The target is a DUF1653 domain-containing protein from Faecalibaculum rodentium.

Target sequence: MSCIGFDTLHIGGQYRHFKGDVYTVIGAANDVDDMNSPLVVYMDASGILWARRLSDFMSEVDREKYPDADQDTRFKYIGERVEAV

Starting antibody Fv, with heavy and light chains each numbered sequentially: VH: QVHLVQSGSELKKPGASVKVSCKASGYTSNYQGFKWVRQAPGQGLEWMGWINRLIGLPAYAQGFTGRFVFSLDTSVDTAFLEISSLKTEDTGIYYCATVDLSNVPKGGHSGSDGEVWGRGTLVTVSS VL: QSVLTQPPSASGTPGQSVNISCSGSSSYVLGTSVYWYQQLPGTAPKLLIYRNKERPSGVPDRFSGSKSDTSASLAISGLRSEDEADYYCATFDYRQSVWLFGGGTKLTVL

Backbone model:
Amino acid sequence: MSCIGFDTLHIGGQYRHFKGDVYTVIGAANDVDDMNSPLVVYMDASGILWARRLSDFMSEVDREKYPDADQDTRFKYIGERVEAV
Amino acid sequence: QVHLVQSGSELKKPGASVKVSCKASGYTSNYQGFKWVRQAPGQGLEWMGWINRLIGLPAYAQGFTGRFVFSLDTSVDTAFLEISSLKTEDTGIYYCATVDLSNVPKGGHSGSDGEVWGRGTLVTVSS
Amino acid sequence: QSVLTQPPSASGTPGQSVNISCSGSSSYVLGTSVYWYQQLPGTAPKLLIYRNKERPSGVPDRFSGSKSDTSASLAISGLRSEDEADYYCATFDYRQSVWLFGGGTKLTVL
Repeated sequence: MSCIGFDTLHIGGQYRHFKGDVYTVIGAANDVDDMNSPLVVYMDASGILWARRLSDFMSEVDREKYPDADQDTRFKYIGERVEAV
Repeated sequence: QVHLVQSGSELKKPGASVKVSCKASGYTSNYQGFKWVRQAPGQGLEWMGWINRLIGLPAYAQGFTGRFVFSLDTSVDTAFLEISSLKTEDTGIYYCATVDLSNVPKGGHSGSDGEVWGRGTLVTVSS
Repeated sequence: QSVLTQPPSASGTPGQSVNISCSGSSSYVLGTSVYWYQQLPGTAPKLLIYRNKERPSGVPDRFSGSKSDTSASLAISGLRSEDEADYYCATFDYRQSVWLFGGGTKLTVL
């Protein structure tokens, strides 16, 4: 597999950010300027598209900065949407 | 900073169509798309859906998947809401809103701090 | 009828504090963050609180938000006459992929 972490990333999946918002993963891509650090493209509930390093997306919450976070990972997979669009 | 200018009030008969415009003006390089919110007279707010600037993909709330069409013309930074086969229950104020990322902190991934609303367009449907 | 329930009205006198509640019809409805909007008479809604407790630039710190599993609350301290408005809670129903607004609370400042 050429994409690091692709087996654990749920494309189309919904992820709860530790601050409470839910995001939908749209896809992942190689970065032409950093070939060993793929990007995740994800959409917020307002339809805005964001990109983040896959390693960052899959990382744990910084407990020094956020000691009271309700989850250990910055993004927690919570499933797929219930109805088709 | 972006500002939204909506088209003027509309008076229509049932069965007609209406096209409401929402123009982004000011510094427009950072708006991310448009959401639409309806408010019937004396009623609360109702989310109608959203259209993304980068890919032009609309999403509609349940109940708005038929007669309601969002579009976006990025050459003039203007979003449109078209309502066909108007009914009297379509009467209300139609708001557009966008997110301007100019003031979102580096590393942030919520555009909510940059949310900007138009003043609304009154659409009245009566026979 | 909204899935998010707010009291239809609230009141207070200048200088007092007031809380406006928002409760969901089921636990998954408030499974994401809660947002609050202020709508002054004759104007568009303005985002007041996002992600349960965050304030956009320009919103004074006398507005604060909190959330539990089944409810959320907007607190307004140091009440002023210009706070007289309708207040709406909102949340993203991730199962249906839609935003839900509460029915609104009309705040009167006496």

All structures and binding changes here come from computed models of the interface, not from measurements.

## Variant 1: heavy 101, light 92

Heavy Leu101 to Ile, in CDR-H3, is paired with light Phe92 to Ile, in CDR-L3. The leucine packs against target Trp50 and the phenylalanine against target Ala45. The calculation disfavors the pair, so the starting sequence remains the working design. Both isoleucines keep those partners, while heavy Leu54 gains target Leu49 and heavy His109 loses target Phe75. Branching near the backbone may fit these sites less well.

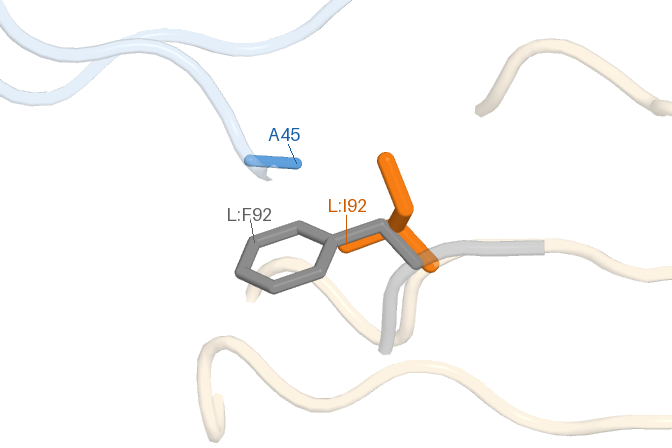
Light Phe92 to Ile beside target Ala45, with the old side chain gray, the new one orange and the target blue. These views use one predicted model apiece and draw its polar contacts as dashes; the text follows the consensus of the predictions, so the two can differ.

## Variant 2: heavy 109, light 97

The edits are heavy His109 to Asp and light Ser97 to Glu, both in CDR3 loops. The histidine packs among target His17, Tyr23, Trp50 and Phe75 and hydrogen-bonds to Tyr42 and Arg52. The serine hydrogen-bonds to target Arg81.

Together they are predicted to boost binding, and both enter the working design. Asp109 forms a salt bridge with target Arg52, and Glu97 with target Arg81. Charge pairing plausibly outweighs the lost ring packing, though neither edit is tested alone.

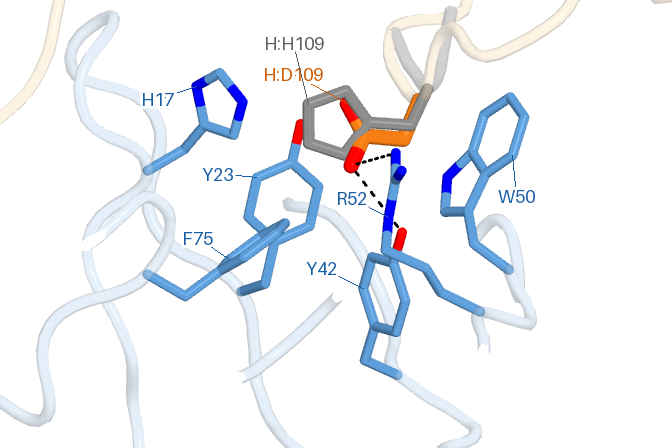
Heavy His109 to Asp among target His17, Tyr23, Tyr42, Trp50, Arg52 and Phe75.

## Variant 3: light 33, 92, 94 and 97

The light chain takes Ser33 to Ala in CDR-L1, plus Phe92 to Tyr, Tyr94 to Ile and Glu97 to Asn in CDR-L3. On the target, the old residues respectively contact Gly20 and Asp21; Ala45; Gln14, Val22 and Ile78; and Arg81.

This variant is predicted to bind more tightly and becomes the working design. Ala33 keeps a backbone bond to target Gly20, Tyr92 stays on Ala45, and Ile94 covers Val22 and Ile78. Asn97 trades the salt bridge for hydrogen bonds to target Gln14 and the Val82 backbone, which may suit this site better.

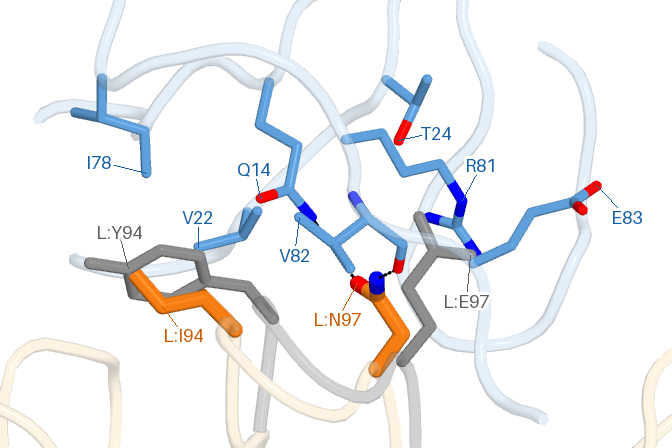
Light Tyr94 to Ile and Glu97 to Asn near target Gln14, Val22, Ile78, Arg81 and Val82.

## Variant 4: heavy 110, light 33

Heavy Ser110 to His replaces a CDR-H3 residue that grazes target Asp21 and Trp50, while light Ala33 to Ser alters the contact at target Gly20. The edits are predicted to diminish binding and are dropped. Ser33 regains a hydrogen bond to target Asp21, and His110 packs against Tyr23, Tyr42 and Trp50. Heavy Asp109 gains a salt bridge to target Lys19 but loses its backbone bond to Tyr23, suggesting that the ring displaces its neighbor.

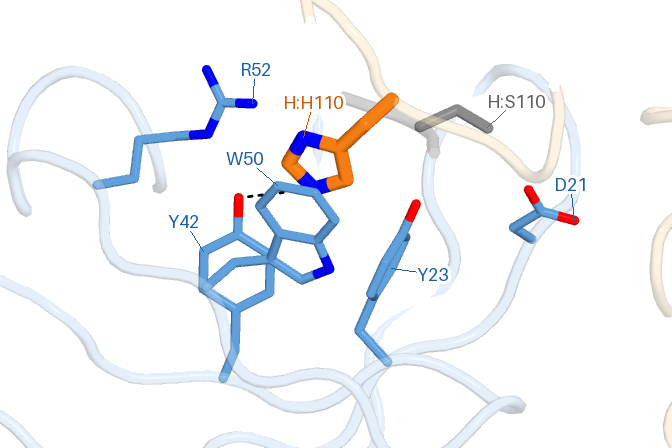
Heavy Ser110 to His near target Asp21, Tyr23, Tyr42, Trp50 and Arg52.

## Variant 5: heavy 55, light 33 and 51

Heavy Ile55 to Leu, in CDR-H2, joins light Ala33 to Arg and light Arg51 to Asn, the last in CDR-L2. Ile55 touches target Met43 and Leu49, Ala33 bonds to Gly20, and Arg51 pairs with Asp21 and hydrogen-bonds to Tyr23.

The set is predicted to destabilize the complex severely and is discarded. Leu55 loses target Met43, Arg33 reaches Lys19 but gives up the Gly20 backbone bond, and Asn51 hardly reaches Asp21. Losing the salt bridge and backbone pairing is the likely cost.

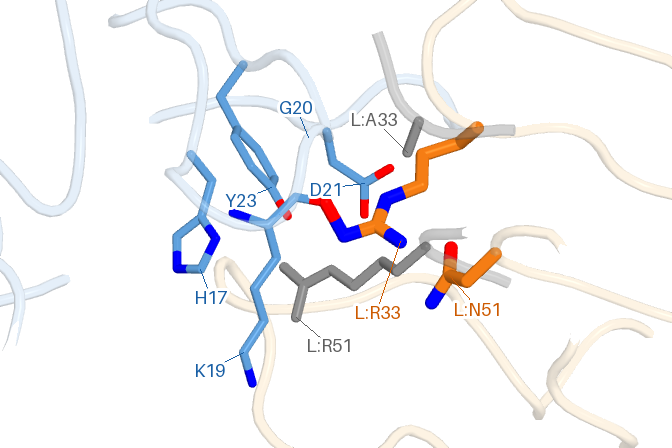
Light Ala33 to Arg and Arg51 to Asn near target Lys19, Gly20, Asp21 and Tyr23.

## Variant 6: heavy 54 and 101

Heavy Leu54 to Thr changes a CDR-H2 residue that skims target Leu49, and heavy Leu101 to Met changes one resting on target Ile48 and Trp50. Binding is predicted to be weaker, so neither is kept. Their own contacts persist, but heavy Gln32 and Asp109 lose hydrogen bonds to target Leu49 and Tyr23, respectively. The effect may be indirect.

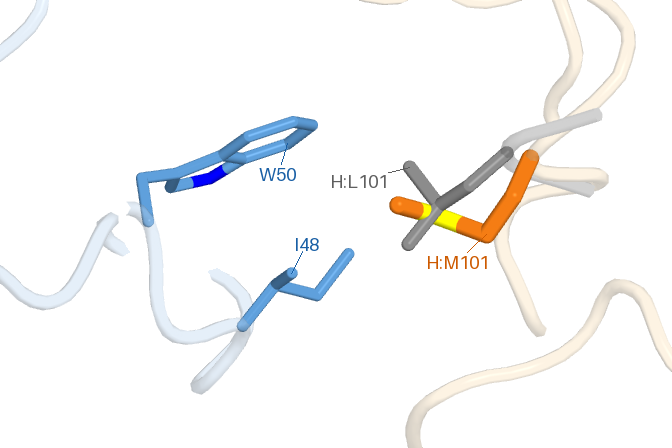
Heavy Leu101 to Met beside target Ile48 and Trp50.

## Variant 7: light 30, 32, 96 and 98

The light edits are Leu30 to Gly and Thr32 to Ser in CDR-L1, with Gln96 to Leu and Val98 to Ala in CDR-L3. Thr32 packs against target Val22 and Gln96 brushes Ala84; the others have no lasting partner. The calculation disfavors this variant, and the working design stands. Ser32 only grazes target Val22, probably for want of threonine's methyl group, and the other new residues make no steady contact.

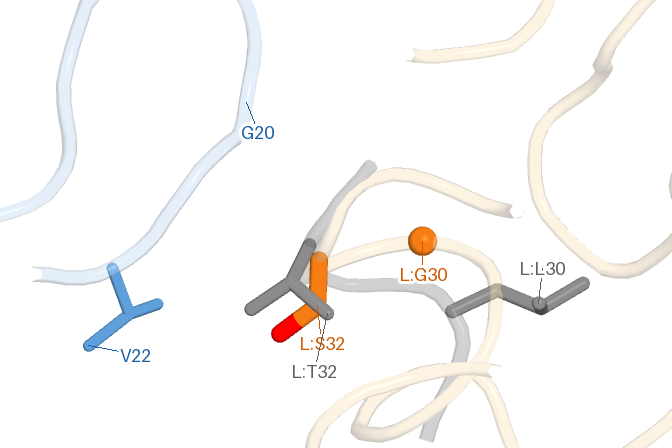
Light Thr32 to Ser and Leu30 to Gly near target Gly20 and Val22.

## Variant 8: heavy 109, light 97

Heavy Asp109 to Gly accompanies light Asn97 to Gly. In the working design's model, the aspartate now contacts target His17, Tyr23 and Arg74, while the asparagine engages Gln14, Arg81 and Val82. The edits are predicted to diminish binding sharply and are set aside. Gly109 makes only backbone bonds, and Gly97 scarcely meets the target. Lost polar side chains and looser loops could both contribute.

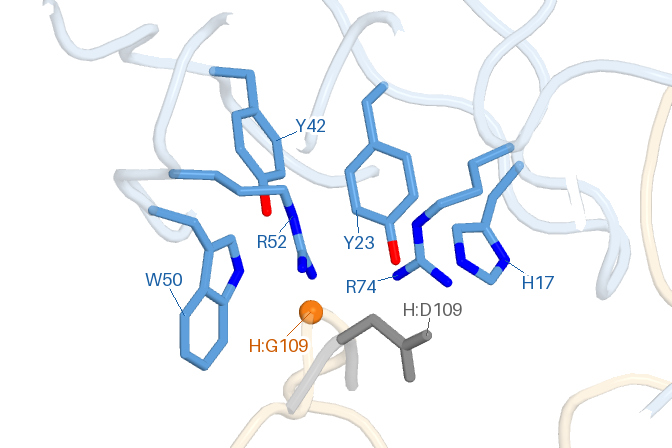
Heavy Asp109 to Gly among target His17, Tyr23, Tyr42, Trp50, Arg52 and Arg74.

## Variant 9: heavy 108, light 31 and 94

Here the edits are heavy Gly108 to Asp (CDR-H3), light Gly31 to Asp (CDR-L1) and light Ile94 to Glu. Gly108 bonds through its backbone to target Arg52, Gly31 lightly touches Arg16, and Ile94 covers Val22 and Ile78.

The combination is predicted to stabilize the complex and becomes the working design. Glu94 forms a salt bridge with target Arg16 and a backbone bond to Gln14, while the Asp31 backbone also bonds to Arg16. Asp108 makes little contact, but heavy Asp109 gains hydrogen bonds to target Tyr23 and Tyr42. Acidic groups near the arginine plausibly help.

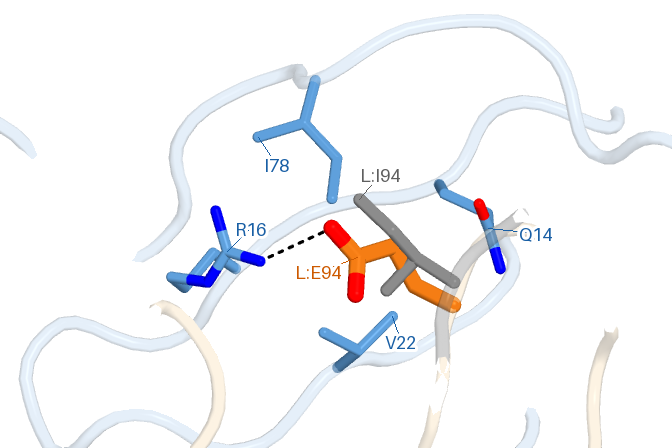
Light Ile94 to Glu near target Gln14, Arg16, Val22 and Ile78.

## Variant 10: heavy 109, light 33, 51 and 92

Heavy Asp109 to Thr comes with light Ala33 to His, Arg51 to Tyr and Tyr92 to Trp. Asp109 and Arg51 form salt bridges with target Arg52 and Asp21, Ala33 lies against Gly20, and Tyr92 covers Val22 and Ala45. This variant is predicted to bind far more weakly and is dropped. The model finds no reliable placement, so new contacts cannot be read. Removing both charges while adding bulk is a possible cause.

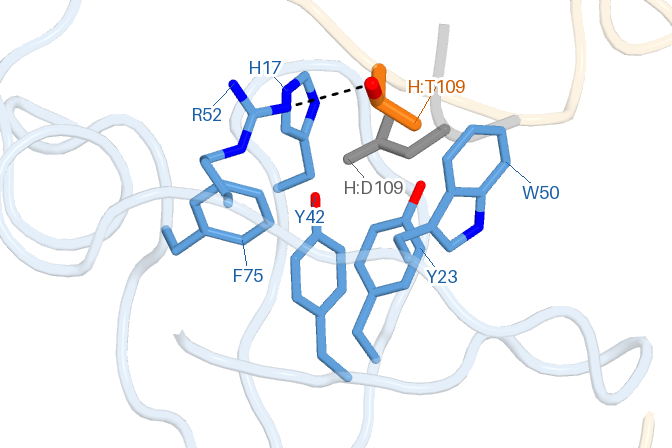
Heavy Asp109 to Thr, with target His17, Tyr23, Tyr42, Trp50, Arg52 and Phe75.

## Variant 11: heavy 111, light 97

Heavy Gly111 to Leu alters a CDR-H3 residue grazing target Trp50. Light Asn97 to Gln lengthens an amide bonded to target Gln14, Arg81 and Val82. The calculation disfavors the pair, which is not retained. Leu111 makes only glancing contacts, and Gln97 holds only Arg81, suggesting that the shorter amide fits better.

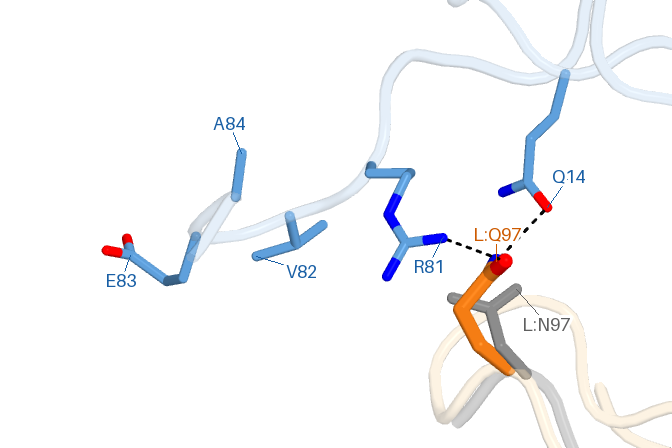
Light Asn97 to Gln near target Gln14, Arg81 and Val82.

## Variant 12: light 32 and 92

Light Thr32 to Trp is paired with light Tyr92 to Asn. Both old residues pack against target Val22; the threonine also hydrogen-bonds to Arg16, and the tyrosine touches Ala45. The edits are predicted to destabilize the complex greatly and are discarded. Trp32 spreads over target Arg16, Val22 and Ile78 without the hydrogen bond, Asn92 loses Val22, and neighboring contacts lapse. Shifting bulk between these loops probably disturbs their fit.

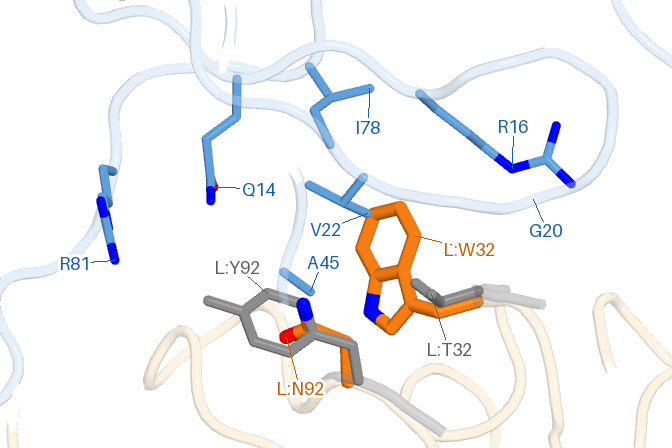
Light Thr32 to Trp and Tyr92 to Asn near target Arg16, Val22, Ala45 and Ile78.

## Variant 13: light 32 and 92

The same residues, which share target Val22, now undergo Thr32 to Pro and Tyr92 to Trp. The pair is predicted to diminish binding, leaving the working design unchanged. Their packing survives, but light positions 31 and 32 both lose hydrogen bonds to target Arg16. Proline lacks the hydroxyl and may also reshape the loop.

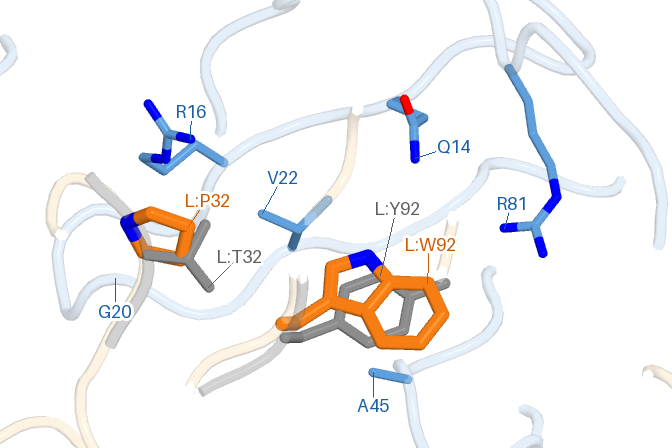
Light Tyr92 to Trp and Thr32 to Pro near target Arg16, Val22 and Ala45.

## Variant 14: heavy 109, light 31 and 94

Heavy Asp109 to His, light Asp31 to Gly and light Glu94 to Tyr restore starting residues. Asp109 pairs with target Arg52, while the other two engage Arg16. Binding is predicted to be weaker, so the acids stay. His109 and Tyr94 pack more widely, yet both salt bridges vanish, as does light Thr32's bond to Arg16. Charge pairing seems to matter more here than extra packing.

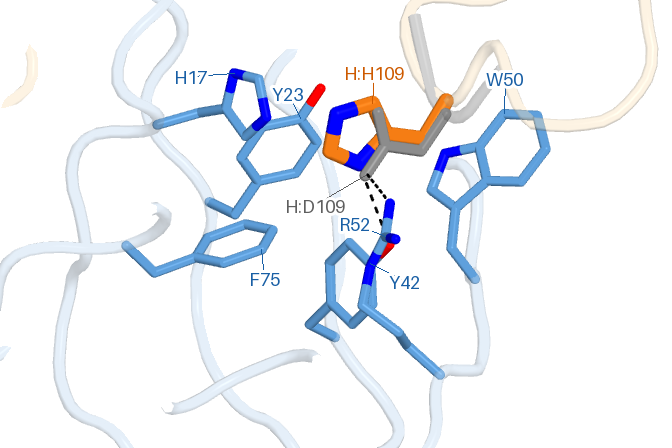
Heavy Asp109 to His among target His17, Tyr23, Tyr42, Trp50, Arg52 and Phe75.

## Variant 15: heavy 109, light 33, 92 and 94

Heavy Asp109 to His and light Glu94 to Tyr recur, alongside light Ala33 to Ser and Tyr92 to Phe. The old residues contact target Arg52, Arg16, Gly20 and Val22, respectively, among others. The calculation strongly disfavors this set, and it is dropped. Both salt bridges disappear, His109 hardly meets the target, Ser33 shifts toward Lys19 and Asp21, and Phe92 loses Val22. These losses probably compound.

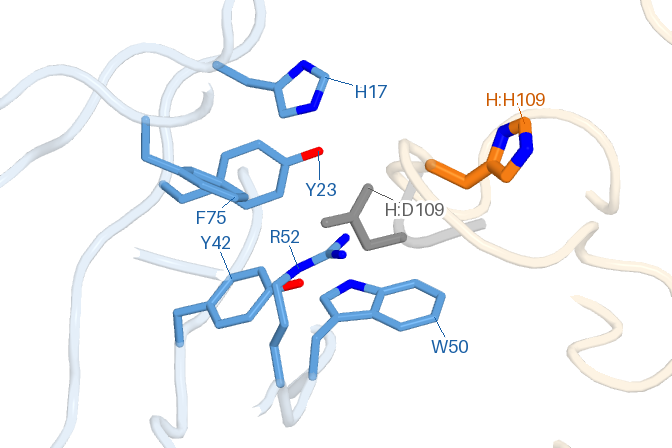
Heavy Asp109 to His near target Tyr23, Tyr42, Trp50 and Arg52.

## The final design and what the target wants

Variant 9 is the best overall, predicted to bind far more tightly than the start. It carries heavy Asp108 and Asp109, and light Asp31, Ala33, Tyr92, Glu94 and Asn97.

Final sequence: VH: QVHLVQSGSELKKPGASVKVSCKASGYTSNYQGFKWVRQAPGQGLEWMGWINRLIGLPAYAQGFTGRFVFSLDTSVDTAFLEISSLKTEDTGIYYCATVDLSNVPKGDDSGSDGEVWGRGTLVTVSS VL: QSVLTQPPSASGTPGQSVNISCSGSSSYVLDTAVYWYQQLPGTAPKLLIYRNKERPSGVPDRFSGSKSDTSASLAISGLRSEDEADYYCATYDERQNVWLFGGGTKLTVL

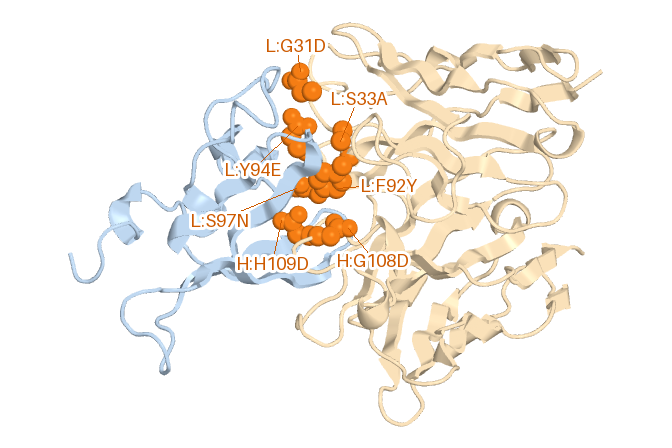
The final complex, with the target pale blue, the binder pale orange and side chains that differ from the start as orange spheres.

The predictions favor complementary charges: heavy Asp109 at target Arg52, light Glu94 at Arg16 and light Arg51 at Asp21. They also favor a small light residue 33 against target Gly20, light Thr32 and Tyr92 around Val22, and a short amide at light 97 linking Gln14, Arg81 and Val82. Heavy Gln32, Trp50, Ile55, Val99 and Leu101 supply packing along target Met43 to Trp50.

The calculations disfavor variants that remove those salt bridges, enlarge light 32 or 33 or heavy 110 or 111, or replace heavy Leu101. Because every variant combines edits, these preferences for individual positions remain inferences.